Interviewer: The target is a DUF3343 domain-containing protein from Clostridiales bacterium, with the sequence: MVDCTAVIGSMTTAQKAQKALATAAIRANVVKLDSSVTKRGCAYGVEYDCIQEANVKAVLNASGICISRIVRGGGYM

The starting nanobody, numbered sequentially along its chain, is: QVQLVESGGGLVQAGDSLRLSCAASGLTSSIIIMGWFRQAPGREREFVASIFVRSGDIYGTDSVKGRFAISRDNAKNTMYLQMNSLKPEDTAVYYCAAITRSPSGILNVYWGQGTQVTVSS

Computed backbone of the complex, before any changes:
Amino acid sequence: MVDCTAVIGSMTTAQKAQKALATAAIRANVVKLDSSVTKRGCAYGVEYDCIQEANVKAVLNASGICISRIVRGGGYM
Amino acid sequence: QVQLVESGGGLVQAGDSLRLSCAASGLTSSIIIMGWFRQAPGREREFVASIFVRSGDIYGTDSVKGRFAISRDNAKNTMYLQMNSLKPEDTAVYYCAAITRSPSGILNVYWGQGTQVTVSS
Repeated sequence: MVDCTAVIGSMTTAQKAQKALATAAIRANVVKLDSSVTKRGCAYGVEYDCIQEANVKAVLNASGICISRIVRGGGYM
Repeated sequence: QVQLVESGGGLVQAGDSLRLSCAASGLTSSIIIMGWFRQAPGREREFVASIFVRSGDIYGTDSVKGRFAISRDNAKNTMYLQMNSLKPEDTAVYYCAAITRSPSGILNVYWGQGTQVTVSS
């Protein structure tokens, strides 16, 4: 399966996002993103199955959590 | 399907309070999240507050923190937004939204028709 990452920002906000997604029965993991991906220092996001992207956007929007961008590609190790 | 009907909007003065209601009907057992959004003229619709049905977790945007409170009556499938200390910048059409989850895990978003809130200075 292809993984997608919604870039969020702080670790605290990314953890809130993962909790909201889990409450909505969407599996997601908090991931740390390096500067090569974010163009700024380290940032955090949530990694999810790309098939779930519309659902992830709906839940995070309804939780007041902004997504700065979405990165498509293999998971981060 | 789910239908949402908002009520409680109106014209008030700065500093006043209003309580909005959102009554849900139809396949209400499938609702996992209910929330309020608002749209002022010439602006994009913005998130206000939401409540997760099963956990009771509440989210709210910073600009309304401490002034607005969201709640839900599970027995009546009705969500409320208590708006206190209203400001002219709160003037907007307020929309109720619900997210449902099907047995297969598909999420759908439903919107009400909106209720106008106007706060004069």

Designer: Every structure and outcome here is a computed prediction, with no experimental check.

Interviewer: What happens with F52S and D57E together, both in the binder's CDR2?

Designer: Predicted binding is reduced. In the starting design, Phe52 rests against the target's helical Ala20 and Thr23, and Asp57 forms a salt bridge with target Lys19. The mutant cannot be placed reliably on the target. Serine gives up a broad nonpolar ring, while glutamate keeps the charge but extends its reach, and either could be responsible. The starting design remains the parent, on which the next change is made.

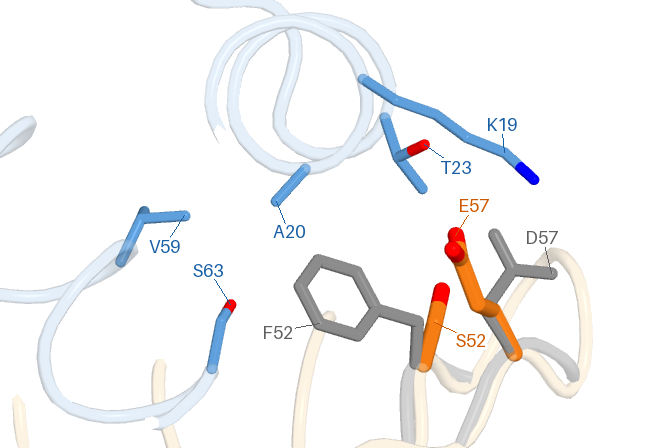
F52S and D57E laid onto the parent's pose near target Lys19, Ala20 and Thr23, with old side chains gray, new ones orange and target residues blue. The close-ups each come from a single predicted structure, whose polar contacts are dashed; only those that persist from model to model count as bonds in the text.

Interviewer: How does L107V, in CDR3, fare?

Designer: It is a poorer predicted binder, so leucine stays. Leu107 lies against Asn55 on a target helix, whereas the valine mutant has no dependable pose. Valine is shorter and branches closer to the backbone, so it may fit that surface less well despite being hydrophobic too.

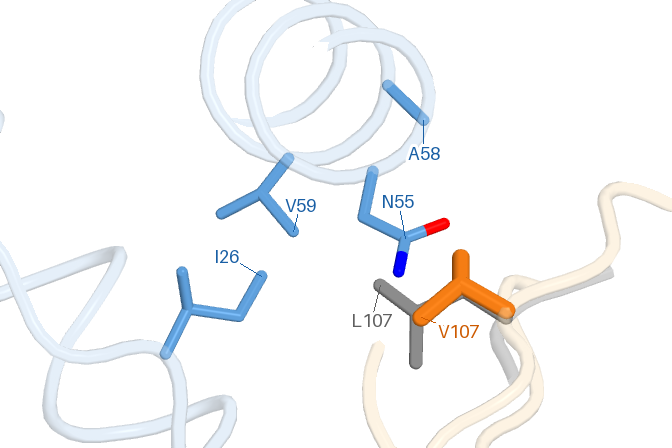
L107V with target Ile26, Asn55, Ala58 and Val59.

Interviewer: What about I58T in CDR2 combined with I106R in CDR3?

Designer: Predicted binding is greatly improved, and this mutant becomes the parent. Neither isoleucine has a consistent target contact, nor does Thr58, and Arg106 only grazes target Asn55. Nearby, however, the backbones of binder Gly105 and Leu107 gain hydrogen bonds to Asn55. Meanwhile, the Asp57 salt bridge disappears, and binder Ile32 and Arg101 lose their packing against target Ala24 and Ala25, respectively. CDR3 may be settling into a better position, but neither change can be credited separately.

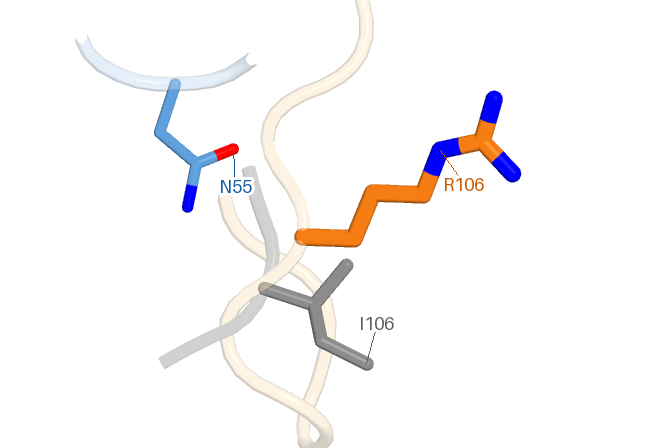
I106R beside target Asn55.

Interviewer: On that parent, what do F52Y and the CDR3 change I99V do?

Designer: The pair is computed to be strongly unfavorable and is dropped. In the parent, Phe52 meets target Ala20, Thr23 and Val59, while Ile99 meets target Ala58. No convincing complex emerges for the mutant. Tyrosine brings a hydroxyl to a largely nonpolar patch and valine shortens a packing side chain, so both are plausible causes.

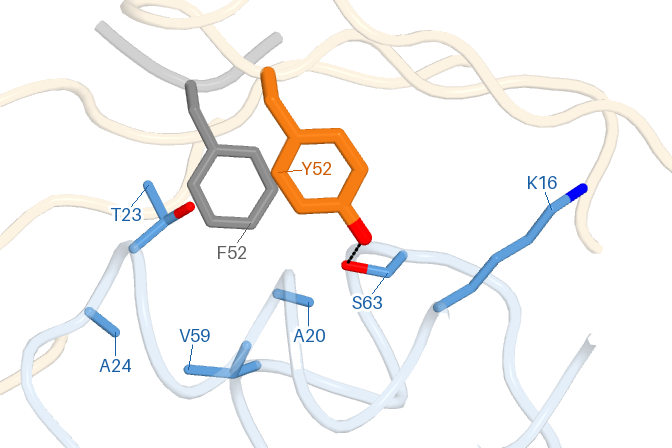
F52Y among target residues including Ala20, Thr23, Ala24 and Val59.

Interviewer: And I33M, in CDR1?

Designer: This is a better predicted binder. Ile33 touches target Val59, whereas Met33 lies against Ala62, farther along the same helix. Binder Phe52 also gains contact with target Ala24. The flexible, unbranched methionine may follow this surface more comfortably and help the ring settle. I33M joins I58T and I106R in the parent.

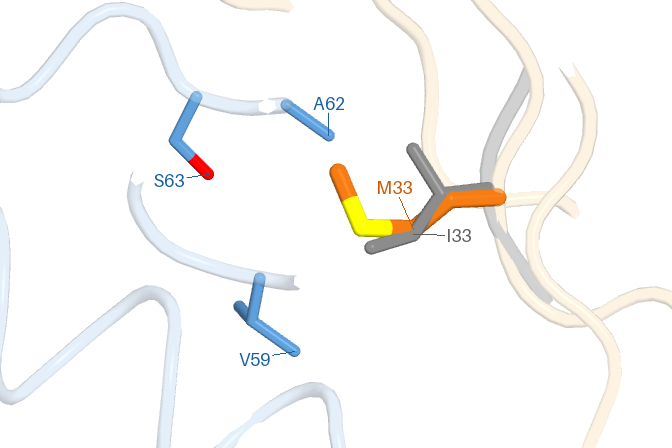
I33M with target Val59, Ala62 and Ser63.

Interviewer: What does L107F do?

Designer: Predicted binding is essentially unchanged. Phenylalanine keeps leucine's packing and backbone hydrogen bond with target Asn55, and also reaches target Ala24, Ile26 and Val59. However, binder Arg101 loses the hydrogen bond it makes in the parent to the backbone of Ala24. The gain and loss may cancel, so a wider footprint need not mean a better design. The parent keeps leucine.

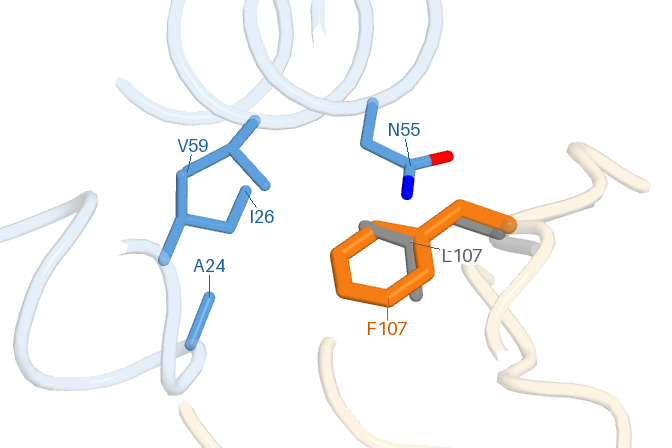
L107F with target Ala24, Ile26, Asn55 and Val59.

Interviewer: Suppose CDR3 takes both G105S and L107S.

Designer: Predicted binding is sharply reduced, and neither is kept. The parent's Gly105 and Leu107 both bond to target Asn55 through their backbones, but the mutant's placement is uncertain. Backbone bonds can still depend on side chains: glycine permits turns that serine disfavors, and leucine supplies packing that serine cannot. Either loss might unsettle the loop.

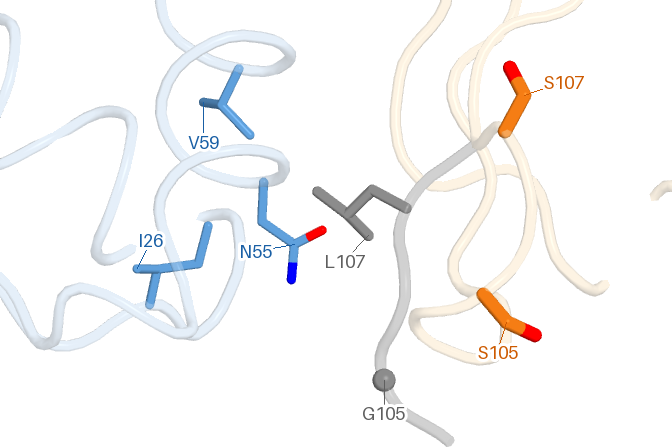
G105S and L107S superimposed on the parent's pose, near target Ile26, Asn55 and Val59.

Interviewer: How about F52T with G105Q?

Designer: That mutant is a much poorer predicted binder, so the parent stands. Phe52 spans target Ala20, Thr23 and Ala24, while Thr52 reaches only Thr23. Gln105 preserves the backbone hydrogen bond to target Asn55. The visible loss is therefore at binder position 52, although a cost from glutamine cannot be excluded.

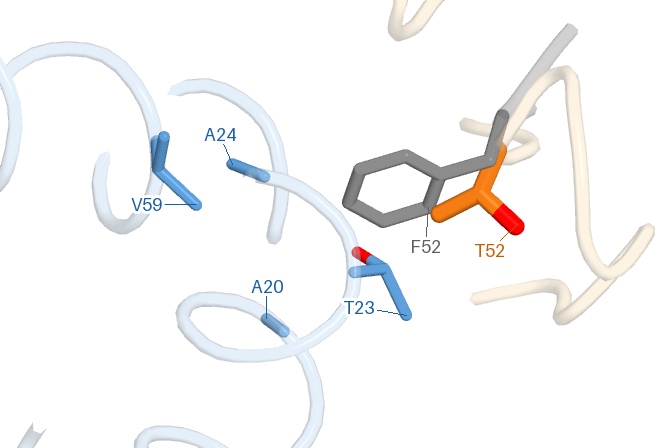
F52T facing target Ala20, Thr23, Ala24 and Val59.

Interviewer: What is the result of F52L alone?

Designer: It is computed to be highly unfavorable and is discarded. The ring's contacts with target Ala20, Thr23 and Ala24 give way to an arrangement too uncertain to interpret. Since leucine is also nonpolar, hydrophobicity alone seems insufficient here. The size and flat face of phenylalanine probably matter against these small helical side chains.

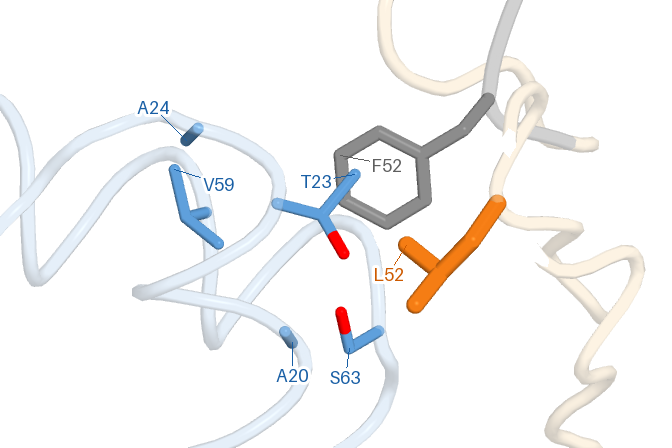
F52L near target Ala20, Thr23, Ala24, Val59 and Ser63.

Interviewer: And F52N at the same position?

Designer: Predicted binding is greatly reduced. Asn52 makes a hydrogen bond to target Thr23 in place of the ring's broad packing. Binder Asp57 regains its salt bridge to target Lys19, and binder Arg101 again touches target Ala25, but the CDR3 backbone bonds to target Asn55 vanish. This suggests a shift across the interface for which the new contacts do not compensate. Phe52 stays.

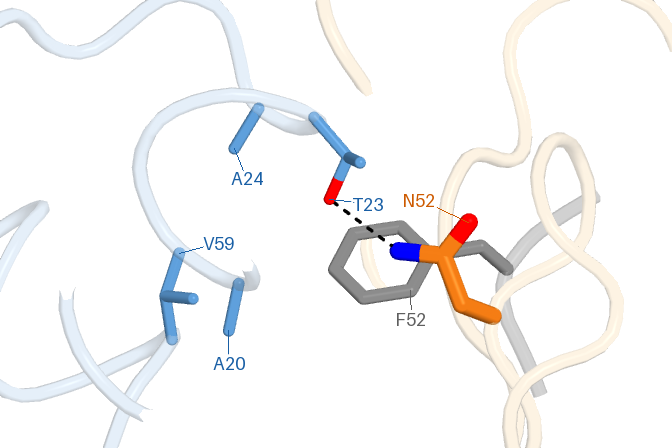
F52N with target Ala20, Thr23, Ala24 and Val59.

Interviewer: What comes of pairing S55L in CDR2 with R101F in CDR3?

Designer: The result is a far poorer predicted binder, which is set aside. In the parent, Ser55 just brushes target Thr23, and Arg101 bonds to the backbone of target Ala24. The mutant yields no trustworthy pose. A phenylalanine side chain cannot donate that hydrogen bond, and leucine may crowd the edge of the interface, but their effects cannot be separated.

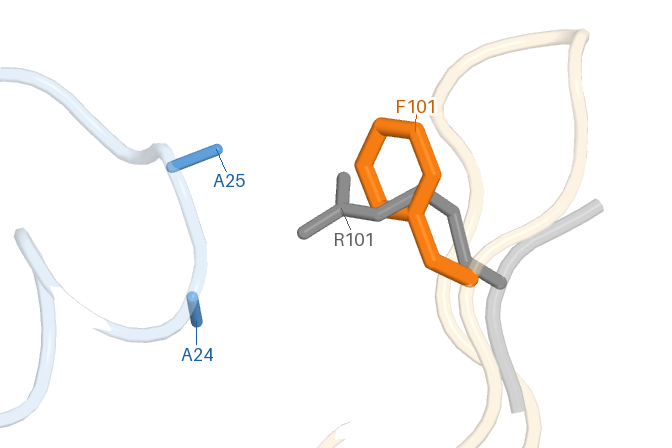
R101F beside target Ala24 and Ala25.

Interviewer: How does F52H compare with the parent?

Designer: Predicted binding is much reduced, so phenylalanine is retained. Where Phe52 covers target Ala20, Thr23 and Ala24, the histidine mutant has no well-defined fit. Histidine is flat and aromatic, but also smaller and more polar. Taken with the leucine result, this suggests the patch prefers a ring that is also nonpolar.

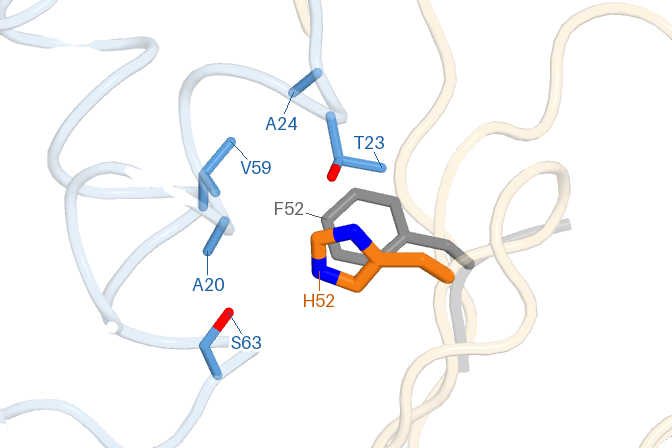
F52H alongside target Ala20, Thr23, Ala24, Val59 and Ser63.

Interviewer: What happens with I99L in CDR3?

Designer: Predicted binding stays about level. Ile99 sits against target Ala58 and Ala62, while Leu99 keeps Ala58 and exchanges Ala62 for Val59. These equally sized hydrophobic side chains seem to offer comparable ways of covering the same helix. With no clear gain, the parent keeps isoleucine.

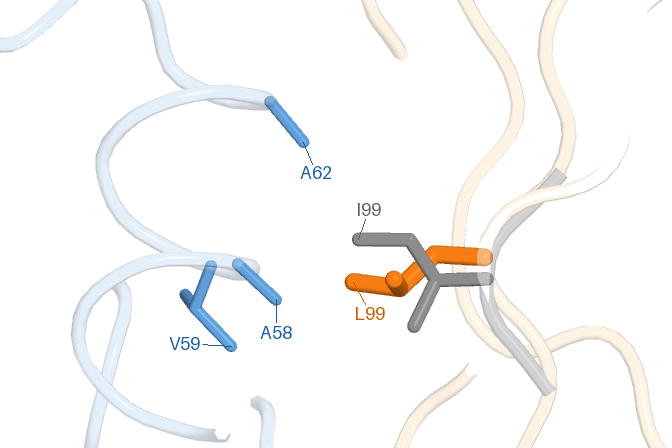
I99L with target Ala58, Val59 and Ala62.

Interviewer: And D57Y, in CDR2?

Designer: It is computed to be very unfavorable and is not carried forward. The parent's Asp57 only skims target Lys19 and Thr23. Tyr57 leans against Lys19, and binder Tyr59 gains a hydrogen bond to the backbone of target Ala20. Those contacts do not explain the decline. Losing a negative charge near lysine might matter even without a steady salt bridge.

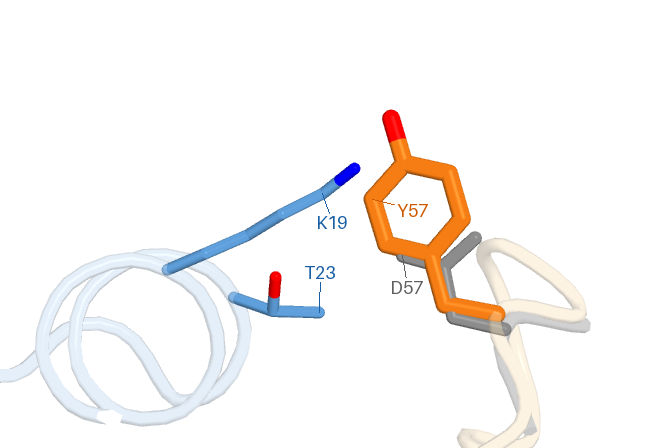
D57Y near target Lys19 and Thr23.

Interviewer: What does L107I give?

Designer: A much poorer predicted binder, so leucine remains. Ile107 keeps the backbone bond and packing with target Asn55 and adds target Val59, while binder Arg101 picks up target Ala25. But the binder's Phe52, Tyr59 and Ile99 lose contact with the target's Ala24, Ala20 and Ala58, respectively. Isoleucine and valine both branch next to the backbone, unlike leucine and the tolerated phenylalanine, so early branching may disturb how the binder sits.

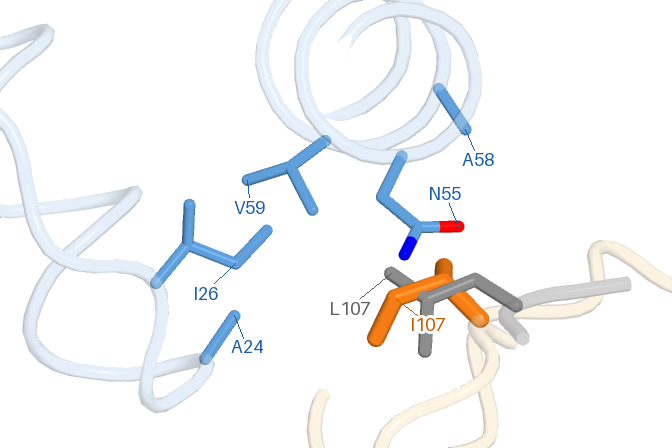
L107I among target Ala24, Ile26, Asn55, Ala58 and Val59.

Interviewer: What about Y59W in CDR2 together with L107Q?

Designer: Predicted binding is steeply reduced, and both are dropped. The parent's Tyr59 lies across target Lys16, Ala20 and Ser63, and its Leu107 engages target Asn55. The mutant's contacts cannot be assigned with confidence. Tryptophan may be too bulky for its site, or glutamine too polar to replace leucine.

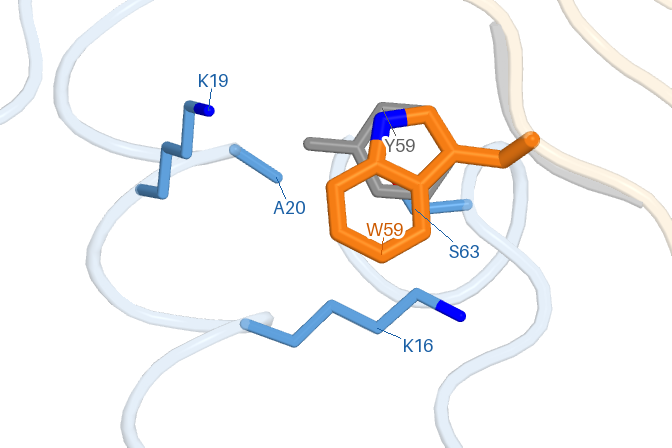
Y59W overlaid on the parent's pose, with target Lys16, Lys19, Ala20 and Ser63.

Interviewer: How do Y59Q and I99R fare together?

Designer: They are computed to be strongly unfavorable, leaving the parent as it is. No reliable pose shows what replaces Tyr59's packing, or that of Ile99 against target Ala58 and Ala62. Glutamine removes an aromatic surface, and arginine brings a long, charged side chain to a nonpolar patch near target Lys57. Either could account for the loss.

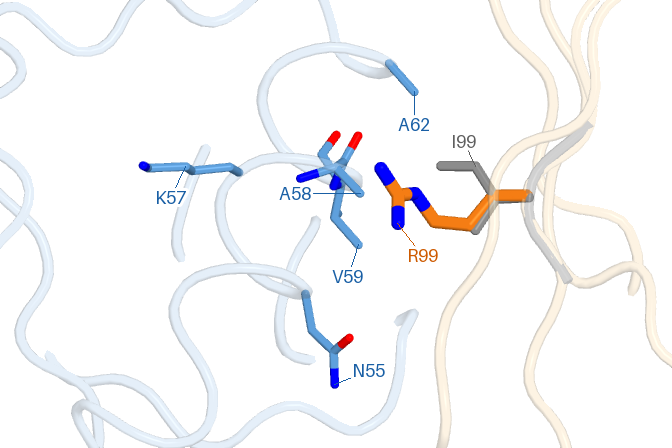
I99R laid onto the parent's pose, with target Asn55, Lys57, Ala58, Val59 and Ala62.

Interviewer: What is the effect of S55T in CDR2?

Designer: Predicted binding is about the same. Threonine's extra methyl group appears to turn serine's glancing touch on target Thr23 into fuller packing, but binder Tyr59 loses contact with target Lys16. The exchange brings no clear benefit, so the parent keeps serine.

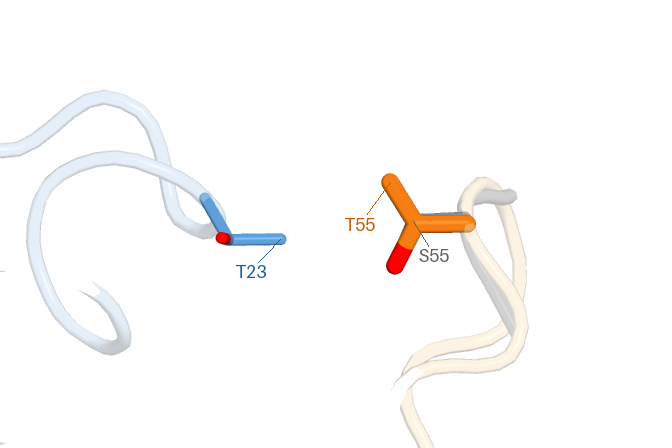
S55T beside target Thr23.

Interviewer: Which design comes out best overall?

Designer: The one carrying I33M, I58T and I106R. It is a far better predicted binder than the starting nanobody, with a confidently modelled interface. Its sequence is: QVQLVESGGGLVQAGDSLRLSCAASGLTSSIIMMGWFRQAPGREREFVASIFVRSGDTYGTDSVKGRFAISRDNAKNTMYLQMNSLKPEDTAVYYCAAITRSPSGRLNVYWGQGTQVTVSS

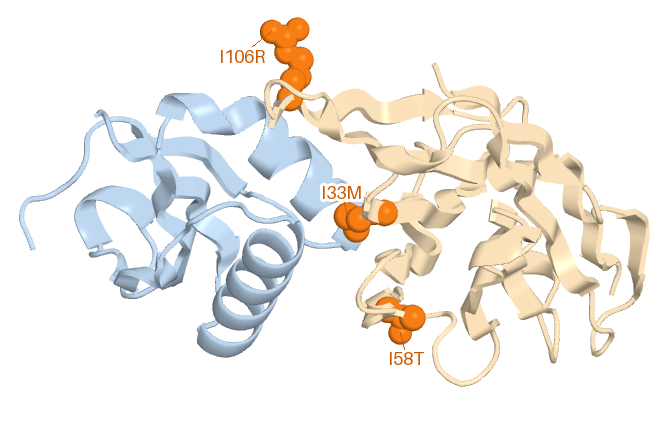
The whole final complex, with the target pale blue, the binder pale orange and the side chains from I33M, I58T and I106R as orange spheres.

Interviewer: So what does this target want from a binder?

Designer: The predictions favor closely fitted nonpolar side chains over its alanine-rich helices. Binder position 52 is the clearest case: phenylalanine covers target Ala20, Thr23 and Ala24, and leucine, histidine and asparagine each do far worse. Against the other helix, they favor methionine at binder position 33 and isoleucine or leucine at 99. Binder Tyr59 spans both helices, though its replacements appear only in pairs.

They also favor a CDR3 that presents the backbones of Gly105 and Leu107 to target Asn55, with leucine or phenylalanine at 107. Those bonds arrive with the binder's Thr58 and Arg106, which are best kept together. Binder Arg101 adds a hydrogen bond to the backbone of target Ala24.

Other contacts are modelled but never varied. Framework Phe37 meets target Asn61, framework Phe47 covers target Ala62 through Gly64, and binder Ser50 bonds to the backbone of Ala62. Binder Lys65 sits near target Lys16, a possible repulsion.

The predictions argue against smaller or more polar residues at binder position 52, early branching at 107 and tyrosine in place of Asp57. Less certainly, they disfavor polar side chains at 107 and a charge at 99. Above all, they favor keeping the Phe52 packing and the CDR3 backbone bonds in place together over adding a local contact at their expense.